Interviewer: The target is a DinB family protein from Actinomycetes.

Target sequence: MELMSKTSLALLEHAFDQMLVVAEVLGEPRIHQRPLGPATNAVGALIVHCCEVTEFWLGPVALRRPSDRDREAEFSAVESLDDLHRRVATCVSTASRDLEWIAAGLGGGVNGAREFLPGTDRPDSAVVLYVGKELFQHLGHIELAADALRQSLDPTPP

Starting binder: MDPYEEQGRRRFKDAIKKFKESGPSDSEEYEKLKRAARVMLKQGQEDVLEEVIEEVRDRGSSDDSEEIYEILKKMVEEVREELEEEEDD

Backbone model:
Amino acid sequence: MELMSKTSLALLEHAFDQMLVVAEVLGEPRIHQRPLGPATNAVGALIVHCCEVTEFWLGPVALRRPSDRDREAEFSAVESLDDLHRRVATCVSTASRDLEWIAAGLGGGVNGAREFLPGTDRPDSAVVLYVGKELFQHLGHIELAADALRQSLDPTPP
Amino acid sequence: MDPYEEQGRRRFKDAIKKFKESGPSDSEEYEKLKRAARVMLKQGQEDVLEEVIEEVRDRGSSDDSEEIYEILKKMVEEVREELEEEEDD
Repeated sequence: MELMSKTSLALLEHAFDQMLVVAEVLGEPRIHQRPLGPATNAVGALIVHCCEVTEFWLGPVALRRPSDRDREAEFSAVESLDDLHRRVATCVSTASRDLEWIAAGLGGGVNGAREFLPGTDRPDSAVVLYVGKELFQHLGHIELAADALRQSLDPTPP
Repeated sequence: MDPYEEQGRRRFKDAIKKFKESGPSDSEEYEKLKRAARVMLKQGQEDVLEEVIEEVRDRGSSDDSEEIYEILKKMVEEVREELEEEEDD
């Protein structure tokens, strides 16, 4: 049974909406600050990364659309809050169109998704689940990063 | 050259090719063809869809090409009717 494109899109939109809420509450410049340690990423960079992951896996990987994405060009660009909203809106619009093709069972069928969900009889649907997993994983990271940033600037004992 | 229109064009042409190879009585390939047309219509690619259908007629010089053309036209009308029935909100 195919994943419904509306349900899949709603899941991805929810993740992005929550990321943008966190970014709005943090504000600039905090969305560009690394909370702790060299392995942590800024909230703004994580949101842009989530957009690129979503676009890359749903189009080029799932639908074999040509891509000139440079995966190794990390999200080093610093986006304003307004630019982050526009970036997410573009991503969601792109995802909406790609999810309709995927839901129709017209994806490529051959992709890396079987590495994540071995034994699936729907590898194109598995790509959608992989993207959802990635987005909510990063949302959790974003929420923790935001908590760390707020605690370091305004610590209030319980 | 909108890459989303190019994607739609390519996938619809591929679906037509597979439908022609399997024969007009193959319900599985017909349903795949309908699903491709449905996605294109939902995404505002009606002009691209019609261009591809007209190419089937124009490139063909045989009765088979005209038969496939008529099947595609009827199929698109079916999809349009189905989409209109779903817009009852």

Designer: All structures and outcomes here are computed, with none measured experimentally.

Interviewer: In the binder's first helix, Q7 touches target L63 and hydrogen-bonds to R65, while R11 touches target L63 and W101 and hydrogen-bonds to the L63 and L106 backbone. In which direction does Q7M/R11L push binding?

Designer: Upward, in the prediction, making this the running best. M7 lies against target L63, R65 and W101, and L11 against W101. Covering this greasy patch probably outweighs the lost hydrogen bonds, though neither swap can be credited alone.

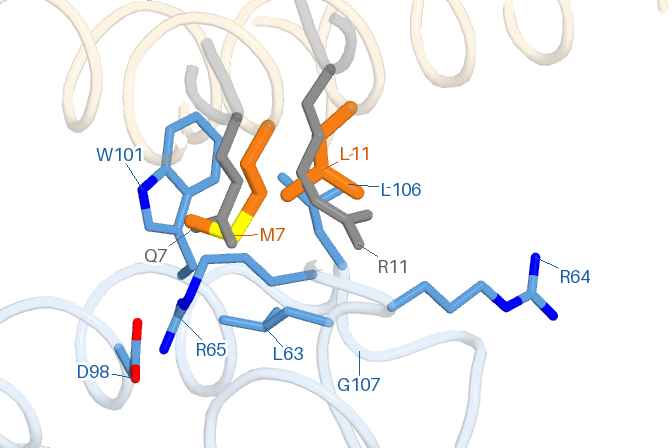
Q7M/R11L near target L63, R65 and W101, with old side chains gray, new ones orange and target residues blue. Throughout, dashed lines are the polar contacts of just the one model drawn; some don't hold up in repeat predictions, and the text doesn't count them.

Interviewer: Tell me whether M7T, shortening that methionine, affects binding.

Designer: It doesn't appear to in the model, so M7 stays. T7 reaches only target L63, suggesting the other contacts are dispensable here.

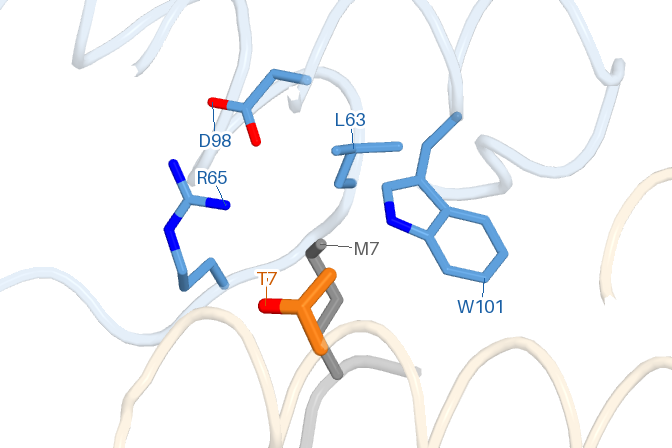
M7T beside target L63, R65 and W101.

Interviewer: Binder R10 touches target R64 and hydrogen-bonds to the L63 and R64 backbone. Is M7T/R10M, changing it along with the methionine, a gain of affinity?

Designer: No, predicted affinity drops sharply, and no reliable bound arrangement emerges. Since T7 alone is tolerated, the cause could be M10 or the combination.

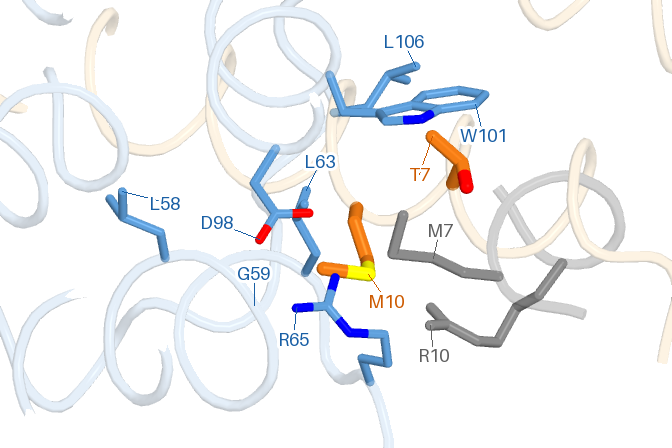
M7T/R10M overlaid on the earlier design's pose, near target L63, R65 and W101.

Interviewer: Binder L11 rests on target W101. Q43, in the second helix, hydrogen-bonds to target E100, W101 and the R97 backbone. Which way does L11Q/Q43E move binding?

Designer: Downward, by prediction. Q11 shifts to target L106, and E43 forms a salt bridge with R97 but loses those hydrogen bonds. Either that trade or the lost leucine packing could be responsible.

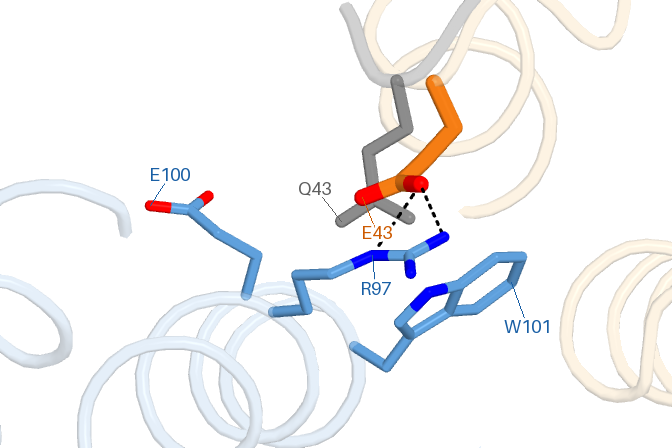
Q43E beside target R97, E100 and W101.

Interviewer: In the first helix, Y4 touches target R65 and R97, and G8 grazes W101. Does Y4F/G8A affect binding?

Designer: It seems to: modelled binding improves, giving a new running best. F4 contacts target R65, T94 and R97, while A8 settles against W101. Alanine may fill a small gap and steady the helix, but the pair doesn't separate the contributions.

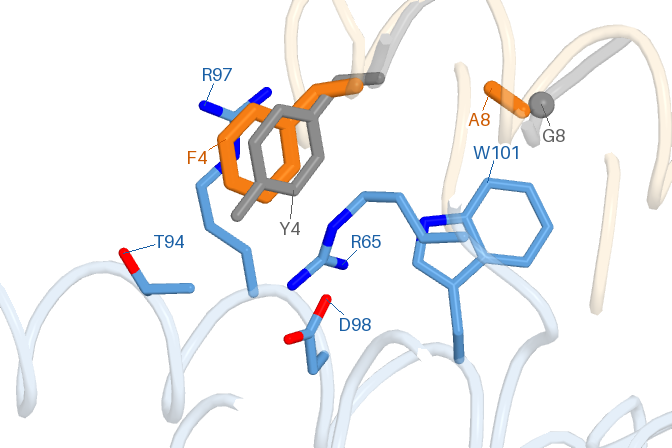
Y4F/G8A among target R65, T94, R97 and W101.

Interviewer: Binder L11 contacts target W101, and second-helix R38 forms a salt bridge with target E2. Does L11I/R38K gain affinity?

Designer: No, computed affinity is about unchanged, so neither is kept. I11 touches target W101 and L106, while K38 finds no lasting partner. Isoleucine plausibly substitutes for leucine, unless opposing effects cancel.

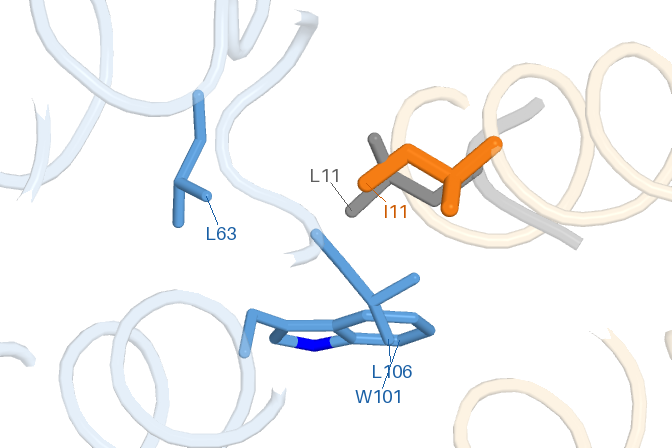
L11I beside target L63, W101 and L106.

Interviewer: P3, early in the binder's first helix, touches target R65. Where does P3Y push binding?

Designer: Essentially nowhere, in the prediction, and P3 stays. Y3 lies along target P66, S67 and D68, a stretch that apparently offers little reward.

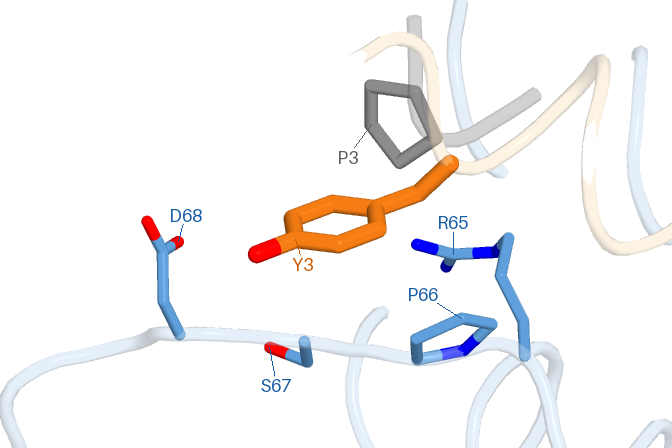
P3Y near target R65, P66, S67 and D68.

Interviewer: Binder A8 sits against target W101, and Q45, in a loop, brushes R97 and W101. Tell me whether A8F/Q45K matters.

Designer: It seems to: predicted binding weakens greatly, with no dependable placement on the target. Phenylalanine may crowd the tryptophan, or lysine may repel target R97.

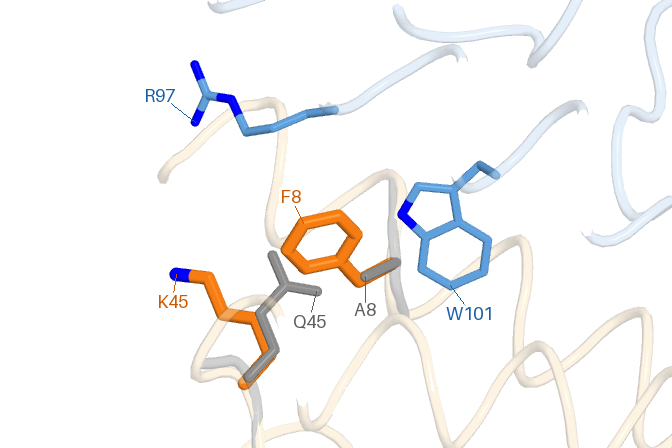
A8F/Q45K near target R97 and W101.

Interviewer: Second-helix V39 contacts target E100 and W101. Is V39I a gain of affinity?

Designer: No, modelled affinity holds about level, so V39 remains. I39 has the same partners, suggesting the extra carbon fits but adds little.

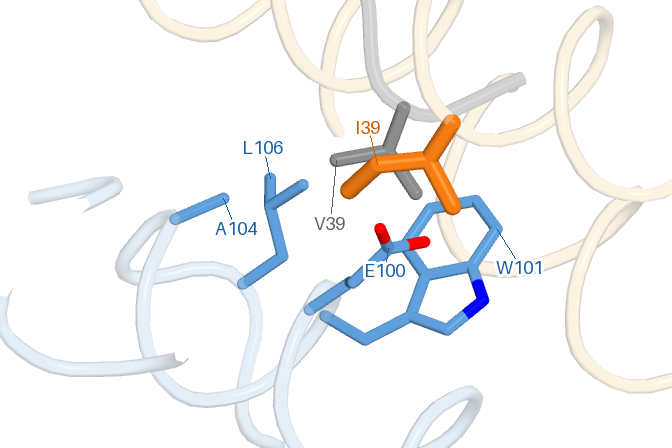
V39I beside target E100 and W101.

Interviewer: Binder R35, in the second helix, touches target M1 and A104 and hydrogen-bonds to the A104 backbone. L11 rests on target W101. Which way does L11Q/R35H push binding?

Designer: Steeply downward, in the model. Q11 touches target W101 and L106, and H35 keeps only the A104 packing. A polar group on the greasy patch and the missing hydrogen bond could both hurt.

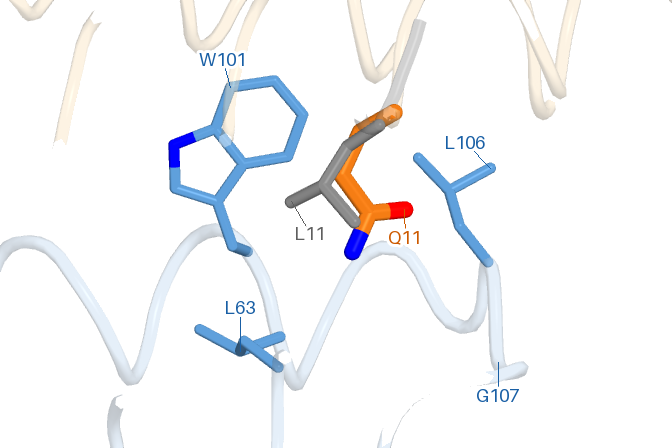
L11Q near target L63, W101 and L106.

Interviewer: On that second helix, K32 skims target G105 and L106, while V39 contacts E100 and W101. Does K32I/V39Y affect binding?

Designer: Apparently so: predicted binding is far weaker, and the complex becomes uncertain. Tyrosine may overfill a space that accepts valine or isoleucine, though I32 could contribute.

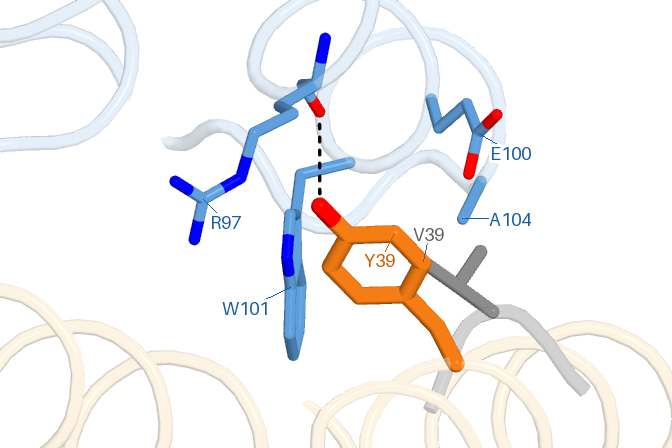
V39Y near target R97, E100, W101 and A104.

Interviewer: Binder F4 lies against target R65, T94 and R97, and L11 against W101. Does F4D/L11N raise affinity?

Designer: No, computed affinity falls a long way. D4 forms salt bridges with both target arginines but approaches negatively charged D98, while N11 still touches W101. The charge pairs probably cannot repay that repulsion and the loss of two hydrophobic side chains.

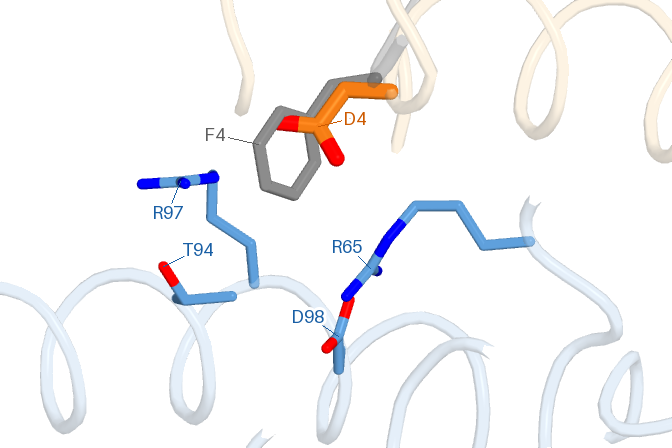
F4D among target R65, T94, R97 and D98.

Interviewer: In which direction does F4Y, adding a hydroxyl to that same ring, push binding?

Designer: Downward, by prediction. Y4 keeps the same partners, so contacts don't explain it, though the hydroxyl may be costly to shield from water. This suggests Y4F contributed to the earlier gain.

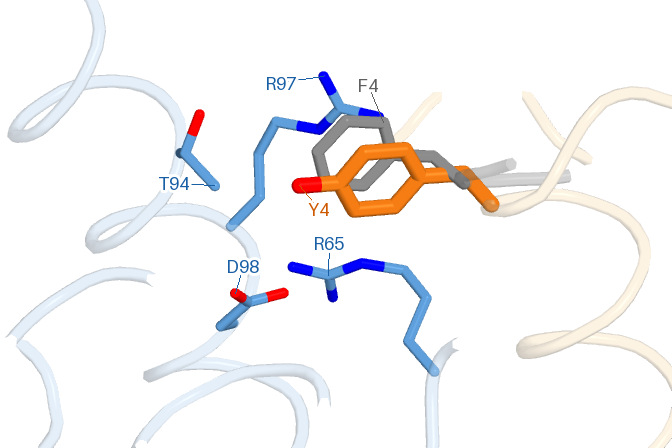
F4Y beside target R65, T94 and R97.

Interviewer: E51, in the binder's third helix, has no persistent target contact. Tell me whether E51D affects binding.

Designer: It doesn't appear to in the model, and E51 stays. D51 also sits away from the target, which likely explains it.

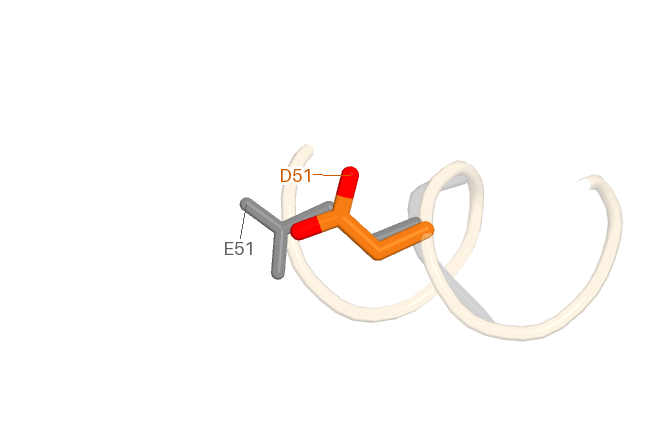
E51D, with no target residue close enough to draw.

Interviewer: Binder R10 still touches target R64 and hydrogen-bonds to the L63 and R64 backbone. Is R10M alone a gain of affinity?

Designer: Yes, predicted affinity improves, and this becomes the running best. M10 lies against target R64, while binder L11 gains target L63 and binder K32 gains target L106. Removing a positive charge beside an arginine may permit closer packing. The earlier drop with M7T/R10M therefore seems to depend on context: that design had T7 and lacked F4 and A8.

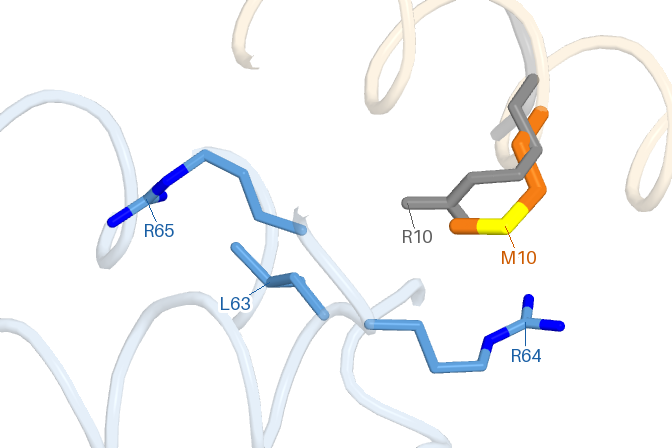
R10M beside target L63, R64 and R65.

Interviewer: Binder A8 contacts target W101, and binder K32 now contacts target L106. Where does A8S/K32H push binding?

Designer: Far downward, in the prediction. Both keep their partners, although binder L11 loses target L63. Contacts explain little here; serine's polarity or histidine's shape might disturb the fit.

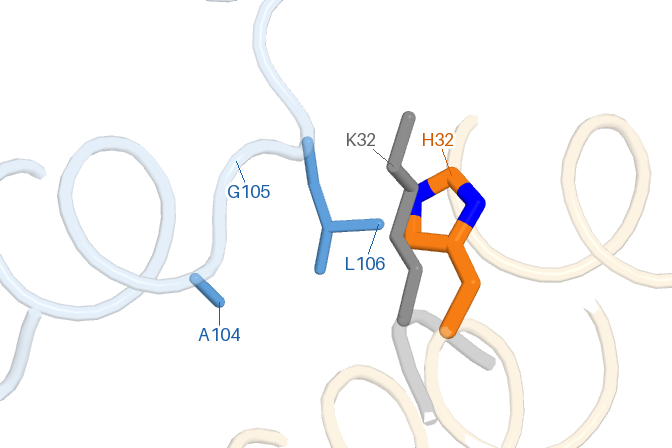
K32H near target A104, G105 and L106.

Interviewer: Binder L11 now touches target L63, W101 and L106, while loop residue Q45 grazes target R97. Does L11F/Q45D affect binding?

Designer: It seems to: modelled binding weakens. Both retain their partners, but binder M10 and D14 lose target R64, and binder Q43 loses its hydrogen bond to target E100. The larger ring may displace its neighbours, though D45 could share responsibility.

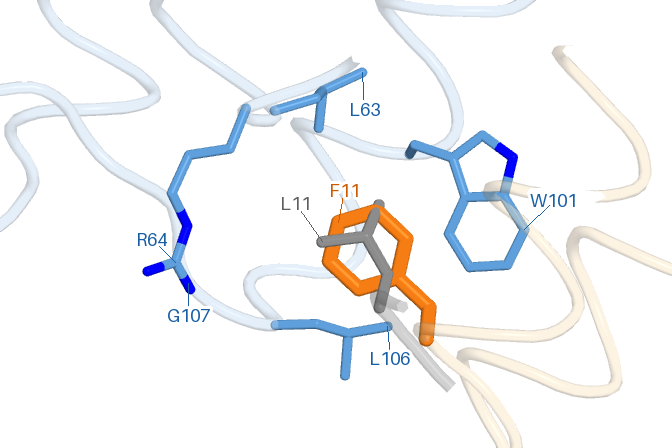
L11F among target L63, R64, W101 and L106.

Interviewer: Which design comes out best overall?

Designer: The one carrying Y4F/Q7M/G8A/R10M/R11L, predicted to bind far better than the start, with a confidently modelled interface.

Its sequence: MDPFEEMARMLFKDAIKKFKESGPSDSEEYEKLKRAARVMLKQGQEDVLEEVIEEVRDRGSSDDSEEIYEILKKMVEEVREELEEEEDD

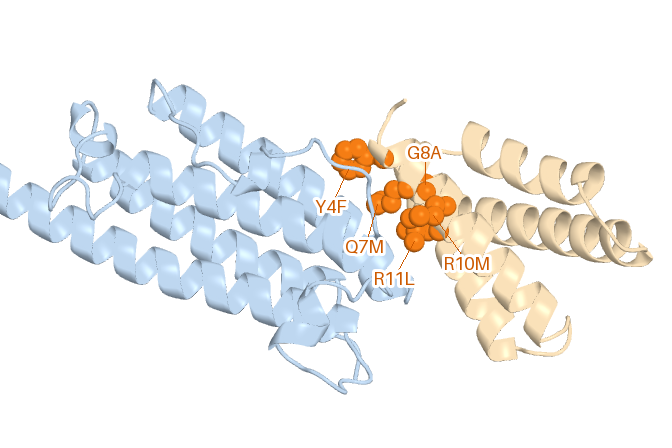
The final complex, target pale blue and binder pale orange, with side chains that differ from the start as orange spheres.

Interviewer: What does this target want from a binder?

Designer: The predictions favor hydrophobic cover around target W101, L63 and L106, supplied by binder M7, A8, L11, A36, V39 and M40. Leucine or isoleucine suits position 11, and valine or isoleucine suits 39. Binder position 4 prefers phenylalanine against target R65, T94 and R97, and position 10 prefers methionine against target R64, at least alongside F4, M7 and A8.

Polar contacts border that patch: binder D14 with target R64, binder K42 with target E100, binder R35 with the target's A104 backbone, and binder Q43 with target R97, E100 and W101.

The predictions discourage tyrosine at binder position 4. They also lean against aspartate there, polar residues at 8 or 11, aromatic rings at 8, 11 or 39, and replacing K32, R35 or Q43, although those warnings all come from paired swaps.